The target is a VRR-NUC domain-containing protein, and the chain used here may be just one domain of it. The site is a largely nonpolar surface with a few arginines, formed by helices from both ends of the chain and by loops near the N-terminus.

Target sequence: MTTLSATGRLPAGHPIHTLTEKQLQGTITDMATLLGWRWFHVHDSRRSPAGFPDLVLVHPGQGRTLWRELKTAKGRVSPDQKVWLADLVAAGEDADVWRPADLASGRVLAELRGQG

The binder is a 122-residue nanobody, numbered sequentially along its chain rather than by an antibody scheme.

Starting sequence: EVQLVESGGGLVQPGGSLRLSCAASGFIFKIYFLSWVRQAPGKGLEWIGRIDLLSFVYYNPSLKSLVTISRDNSKNTLYLQMNSLRAEDTATYYCARGDGDSSYSPSGLDIWGQGTTVTVSS

Co-folded model of the target and the binder:
């Protein structure tokens, strides 16, 4: 018997887990646009302080701002990135990391809808 | 109003095939996860599969060889193709919308259709 409940995970070989950071960013920004968000993505990190988040999103209708570091499934969050995210959170901002698994799980969609 | 409406159910002989449709309205179809779920008479809900916003499909392993899930974002429609049907496939078939990890379970599906009944009988 197979149930919908419980602990099933997407298979390890599911294609979503192999998205590049560029593919992840493109998918997320397309979703965000469709849901009424304005966003800015850092193209050239050499012009930014070390570890500054990749993506900032603003939704005036929801009254929300999101700061998100984008990483591949295996990408590591650098120490500088961790400091930025922690400082943003300490300052009261919604800052976190998004990975391909967060698309597959629906976390990205839920957070963009304001239903995290 | 957010709605899902299933169609295509009916009586079919064992070994036959059916294609079920699920028409969606009231939401941005292409960015949501969608699932097919069935409930045989007197039994609990059985998850069939989920299709995500990238059109990747995760199937219930016990049903994978018998079903194909697809979506047509231009028509806001979800499909379930079923082949080689058996009496045990008699059930009410539902489509449902989800938006997170819990969309692998009925409790994680926030909008449900009314269901369409498939009866497999000679």
């Amino acid at each position: 018997m197979t149930t919908l409940s419980a602990t099933g995970r997407l298979p390890a070989g599911h294609p979503i887990h192999t998205l590049t950071e560029k593919q992840l960013q493109g998918t997320i920004t397309d979703m965000a646009t469709l849901l009424g968000w304005r966003w800015f993505h850092v193209h050239d990190s050499r012009r930014s302080p070390a570890g500054f988040p990749d993506l900032v999103l603003v939704h005036p209708g929801q009254g929300r701002t999101l700061w998100r570091e984008l990483k591949t499934a295996k990408g590591r969050v650098s120490p500088d990135q961790k400091v930025w995210l922690a400082d943003l959170v300490a300052a009261g901002e919604d800052a976190d990391v998004w990975r391909p698994a967060d698309l597959a799980s629906g976390r990205v969609l839920a957070e963009l809808r304001g239903q995290g | 109003e957010v709605q899902l409406v299933e169609s295509g159910g009916g009586l079919v002989q064992p070994g036959g095939s059916l294609r079920l449709s699920c028409a969606a309205s009231g939401f941005i179809f292409k960015i949501y996860f969608l699932s097919w779920v069935r409930q045989a008479p007197g039994k609990g809900l059985e998850w069939i599969g989920r299709i995500d916003l990238l059109s990747f499909v995760y199937y219930n392993p016990s049903l994978k060889s018998l079903v194909t899930i697809s979506r047509d974002n231009s028509k806001n429609t979800l499909y379930l193709q079923m082949n080689s049907l058996r009496a045990e496939d008699t059930a009410t078939y539902y489509c449902a919308r989800g938006d997170g990890d819990s969309s692998y379970s009925p409790s994680g599906l926030d909008i449900w259709g009314q269901g369409t009944t498939v009866t497999v009988s000679s």

All structures are computed, and each outcome comes from comparing predicted interfaces rather than from measurement. Each step makes one substitution in the parent sequence, meaning the best-ranked binder so far, and only an improvement is carried forward.

Given Ile31→Trp in CDR1, the variant is expected to fall far short of the parent sequence in binding the target. Ile31 rests against the target's Met31, Leu35 and Leu109, a nonpolar patch where helices meet. With tryptophan, the binder has no reliable placement. Both side chains are hydrophobic, so the likely problem is the size and shape of the indole ring.

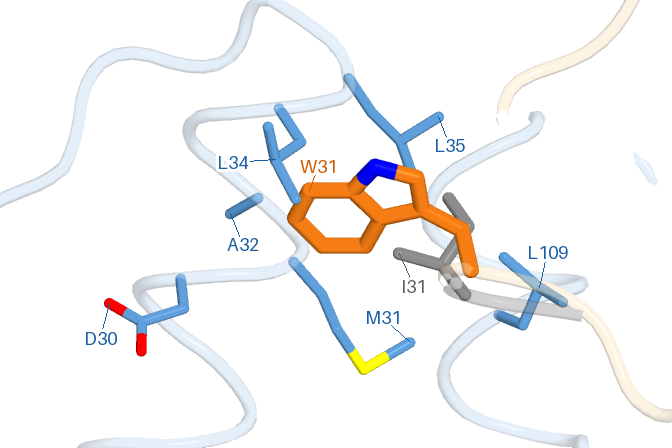
Ile31→Trp overlaid on the parent's pose, with the old side chain gray, the new one orange, and target residues including Met31, Leu35 and Leu109 blue. Each close-up shows one of several predicted models, with close polar atoms joined by dashes; the text goes by what most predictions agree on, which may be fewer bonds.

In this binder, Ile28→Gln in CDR1 leaves predicted binding about the same. Ile28 only grazes the target's Leu34 and Leu35, and glutamine still brushes Leu34. Some contacts rearrange elsewhere: the hydrogen bond to the target's Ala104 backbone, for example, passes from the binder's Arg50 to its Asp101. Position 28 seems peripheral enough to accept a polar group, but without a gain, isoleucine stays.

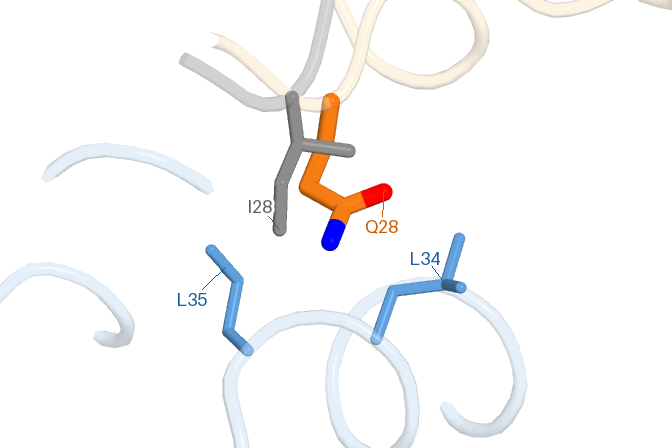
Ile28→Gln beside the target's Leu34 and Leu35.

In this model, Arg97→Glu in CDR3 appears to leave the binder worse at binding the target. Arg97 lies near the target's Arg113, so reversing its charge could in principle turn repulsion into attraction. Yet the variant's pose is uncertain, and the contacts do not explain the loss.

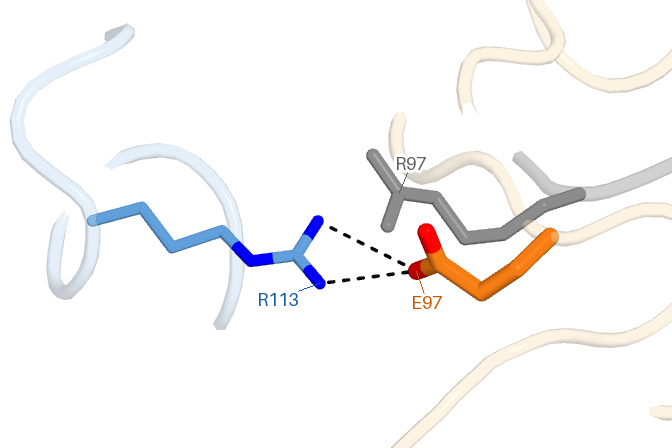
Arg97→Glu with the target's Arg113.

The Leu53→Lys variant is predicted to engage the target much less strongly than the parent sequence does. Leu53, in CDR2, lies against the target's Met31, whereas the lysine variant yields no dependable complex. Burying a charge against methionine probably costs hydration that nothing repays.

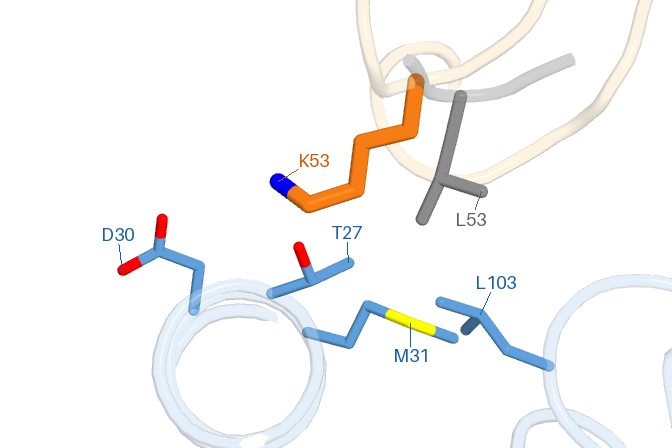
Leu53→Lys among the target's Thr27, Asp30, Met31 and Leu103.

Given Phe33→Glu in CDR1, binding is expected to drop far below that of the parent sequence. The phenyl ring covers the target's Ala104 and Gly106, small residues that let a flat group approach closely. Glutamate leaves the docking unresolved, plausibly because it both removes that broad surface and brings a charge into its place.

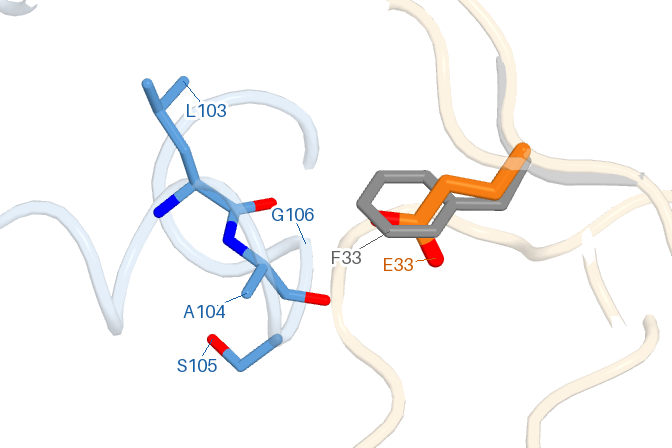
Phe33→Glu overlaid on the parent's pose, beside target residues Leu103 to Gly106.

In this binder, Gly100→Gln in CDR3 sharply reduces predicted binding. Gly100 makes only glancing contact with the target's Ser105 and Gly106, but the variant cannot be placed with confidence. There may be no room for a side chain here, or the loop may need a backbone conformation that glycine adopts most easily.

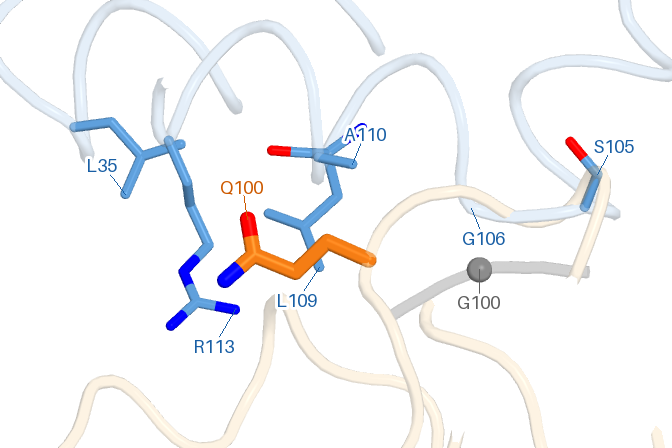
Gly100→Gln overlaid on the parent's pose, near the target's Ser105, Gly106 and Leu109.

In this model, Tyr58→Ile in CDR2 appears to leave the binder about as good at binding as before. Tyr58 leans on the target's Leu10 and Pro11, while isoleucine finds no steady partner, and the binder's Arg50 loses its hydrogen bond to the target's Ala104. These contacts seem dispensable in this background. The parent sequence keeps tyrosine.

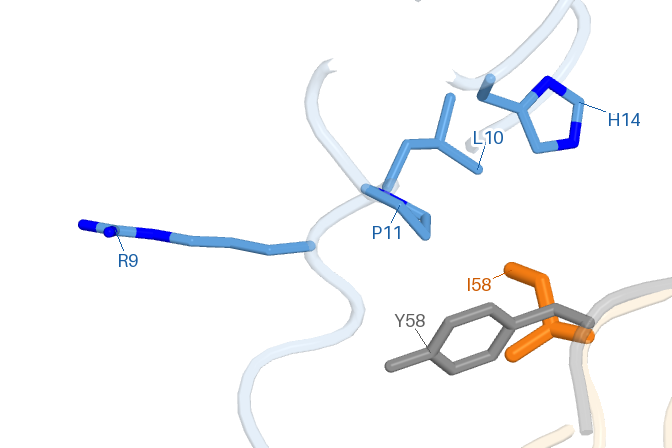
Tyr58→Ile with the target's Arg9, Leu10, Pro11 and His14.

The Phe56→Met variant is predicted to engage the target less strongly than the parent sequence does. Phe56, in CDR2, spans the target's His14, Pro15 and Ile16, and with methionine no clear binding mode emerges. A flexible nonpolar chain may be a poor stand-in for a rigid ring against histidine and proline.

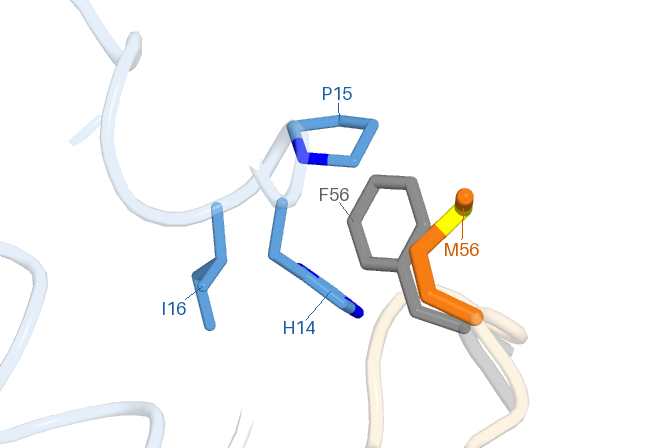
Phe56→Met beside the target's His14, Pro15 and Ile16.

Given Phe56→Tyr, the variant is expected to surpass the parent sequence in binding the target. Tyrosine meets the same target residues, His14, Pro15 and Ile16, although the binder's Arg50 loses its bond to the target's Ala104 backbone. Taken with the methionine result, this suggests a preference for an aromatic ring. The hydroxyl may suit a partly exposed position, but no new contact accounts for the gain. Tyr56 is carried forward.

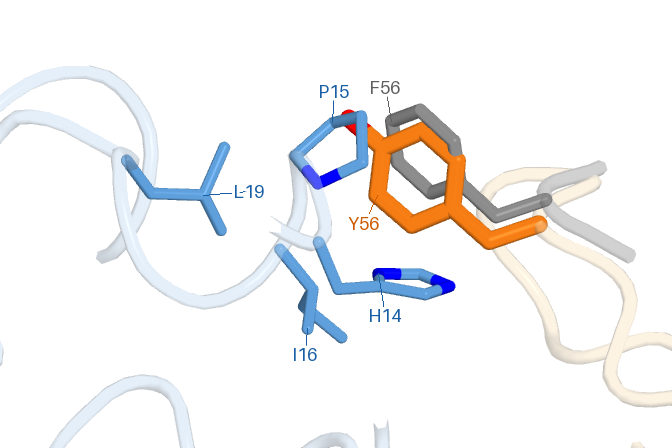
Phe56→Tyr with the target's His14, Pro15, Ile16 and Leu19.

In this binder, Phe33→Val greatly reduces modelled binding. In the new parent sequence, Phe33 sits on the target's Ala104, while the valine variant has no trustworthy pose. Since valine is nonpolar, charge alone is unlikely to explain the earlier loss with glutamate. The position seems to need the ring's reach and area.

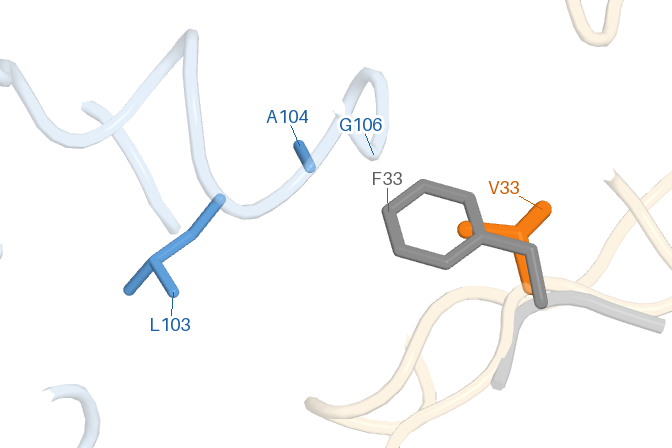
Phe33→Val near the target's Leu103, Ala104 and Gly106.

In this model, Leu54→Arg in CDR2 appears to leave the binder far worse at binding the target. Leu54 nestles against the target's Ile16 and Leu19, and with arginine the complex is poorly defined. As at position 53, a long, charged side chain probably suits these nonpolar neighbors badly.

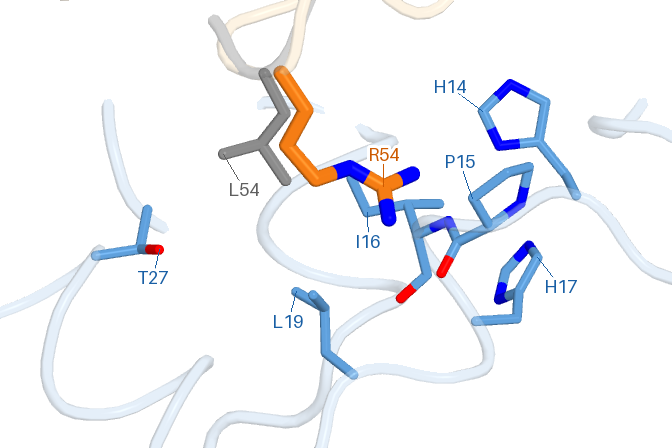
Leu54→Arg overlaid on the parent's pose, with target residues including Ile16 and Leu19.

The Gly100→Asp variant is predicted to engage the target far less strongly than the parent sequence does. Gly100 now skims the target's Ala104, Ser105 and Gly106, and aspartate gives no convincing arrangement of the two chains. A neutral and an acidic replacement both fare badly, which points to space or loop shape more than to charge.

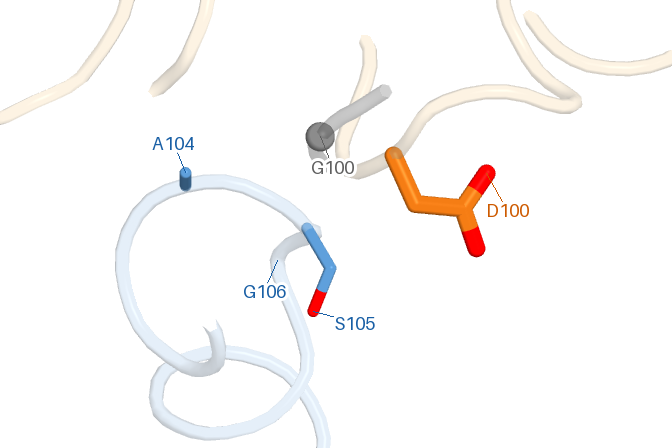
Gly100→Asp overlaid on the parent's pose, beside the target's Ala104, Ser105 and Gly106.

Given Asp52→Ala in CDR2, the variant is expected to bind much more weakly than the parent sequence. Asp52 has only slight contact with the target's His14 and Ile16, yet trimming it leaves the pose in doubt. Such light contact hardly explains so large a loss. The carboxylate may help organize CDR2 or complement the nearby histidine.

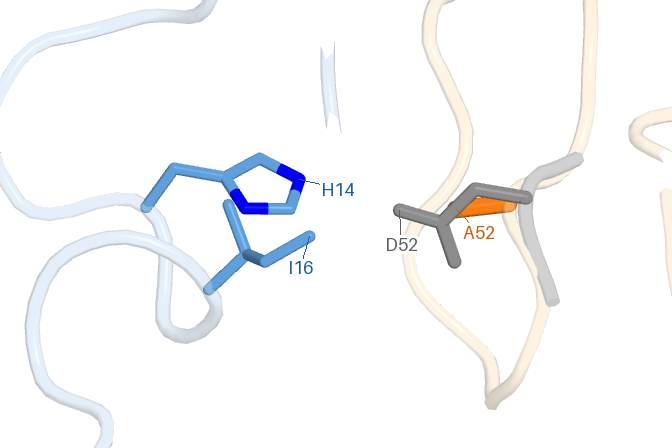
Asp52→Ala with the target's His14 and Ile16.

In this binder, Arg50→Lys in CDR2 greatly boosts predicted binding. In the parent sequence, Arg50 scarcely reaches the target's Leu10. Lysine lies against both Gly8 and Leu10 of the target and donates a hydrogen bond to the Gly8 backbone. The binder's Phe33 also gains contact with Leu10, while its Leu54 parts from the target's Ile16. The charge is unchanged, so the benefit probably comes from a compact amine fitting this loop better than a broad guanidinium group. Lys50 joins Tyr56 in the parent sequence.

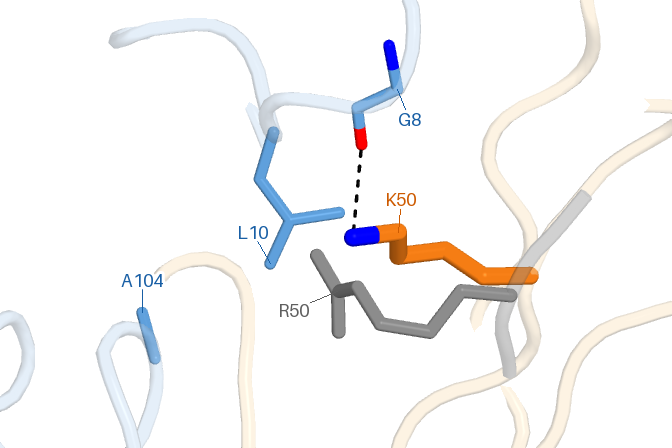
Arg50→Lys with the target's Gly8, Leu10 and Ala104.

In this model, Asp101→Ser in CDR3 appears to make binding far worse. Asp101 now presses against the target's Arg9 and Leu10 and shares a backbone hydrogen bond with its Ala104. Serine merely brushes the target's Ser105, and the binder shifts. Some contacts form, including a hydrogen bond from its Tyr58 to the target's His14, but its Lys30, Phe33 and Trp47 separate from the target's Leu34, Leu10 and Thr7, respectively. Aspartate may hold the pose by linking two parts of the site, perhaps helped by its charge near Arg9.

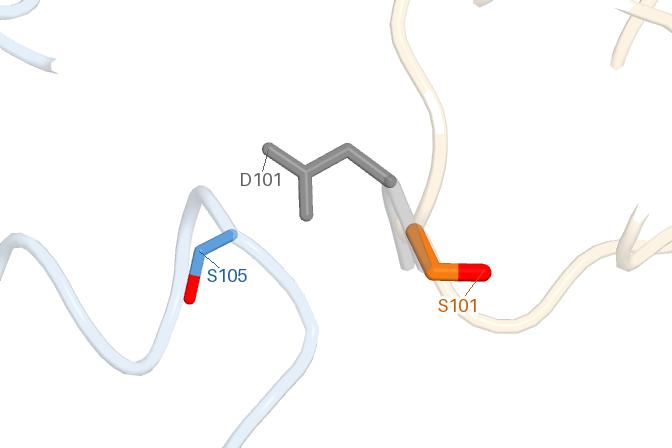
Asp101→Ser beside the target's Ser105, with the parent binder overlaid on the variant's pose.

The Asp99→Ala variant is predicted to engage the target more strongly than the parent sequence does. In the starting design, this CDR3 aspartate forms a salt bridge with the target's Arg113, but in the current parent it rests on the target's Leu109 instead. Alanine keeps that contact, presumably without the cost of holding a charge against leucine. Ala99 is carried forward.

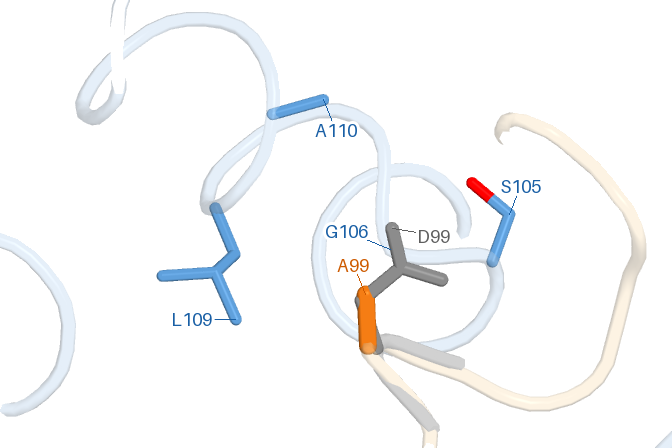
Asp99→Ala among the target's Ser105, Gly106, Leu109 and Ala110.

Given Asp52→Lys, the variant is expected to fall far short of the parent sequence in binding. Asp52 now forms a hydrogen bond with the target's His14, whereas the lysine variant cannot be docked reliably. Neither lysine nor alanine offers a side-chain acceptor, which is consistent with a need for a short acidic group here.

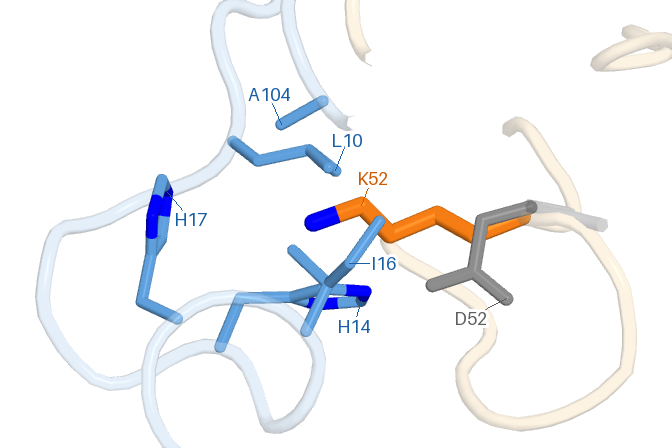
Asp52→Lys overlaid on the parent's pose, near the target's Leu10, His14 and Ile16.

The best design of the series carries Arg50→Lys, Phe56→Tyr and Asp99→Ala. It ranks far above the start in predicted binding, and its interface is modelled with confidence.

Final sequence: EVQLVESGGGLVQPGGSLRLSCAASGFIFKIYFLSWVRQAPGKGLEWIGKIDLLSYVYYNPSLKSLVTISRDNSKNTLYLQMNSLRAEDTATYYCARGAGDSSYSPSGLDIWGQGTTVTVSS

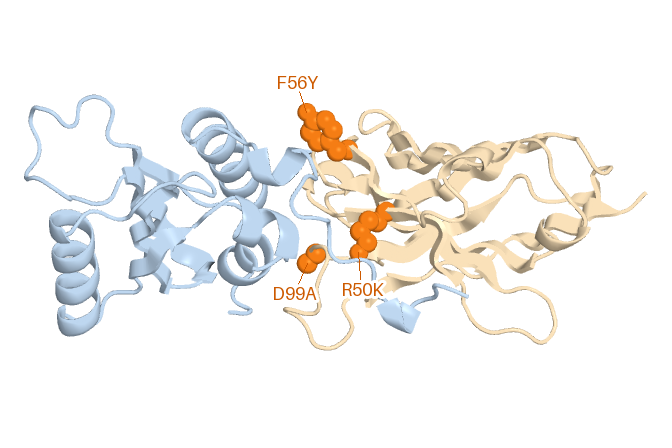
The final complex, with the target pale blue, the binder pale orange, and the substituted Lys50, Tyr56 and Ala99 side chains as orange spheres.

The predictions favor a binder that covers this site with well-fitted nonpolar side chains. Aliphatic residues suit the helices: the binder's Ile31 meets the target's Met31, Leu35 and Leu109, its Leu53 meets Met31 and Leu103, and its Leu54 meets Leu19. Aromatic rings are preferred at binder position 33, over the target's Leu10 and Ala104, and at 56, where tyrosine ranks best against Pro15. The favored polar groups are Lys50, bonding to the backbone of the target's Thr7 and Gly8, Asp52, bonding to its His14, and Asp101, beside its Arg9 and Leu10. Small residues suit the neighboring CDR3 positions, with glycine at 100 and, in the Lys50 and Tyr56 background, alanine at 99.

Binder positions 28 and 58 each tolerate the one substitution tried. The predictions argue against extra bulk at 31, a side chain at 100, positive charge at 53 or 54, loss of the rings at 33 and 56, and loss of the aspartates at 52 and 101. They also favor keeping Arg97 over reversing its charge, despite the target's nearby Arg113.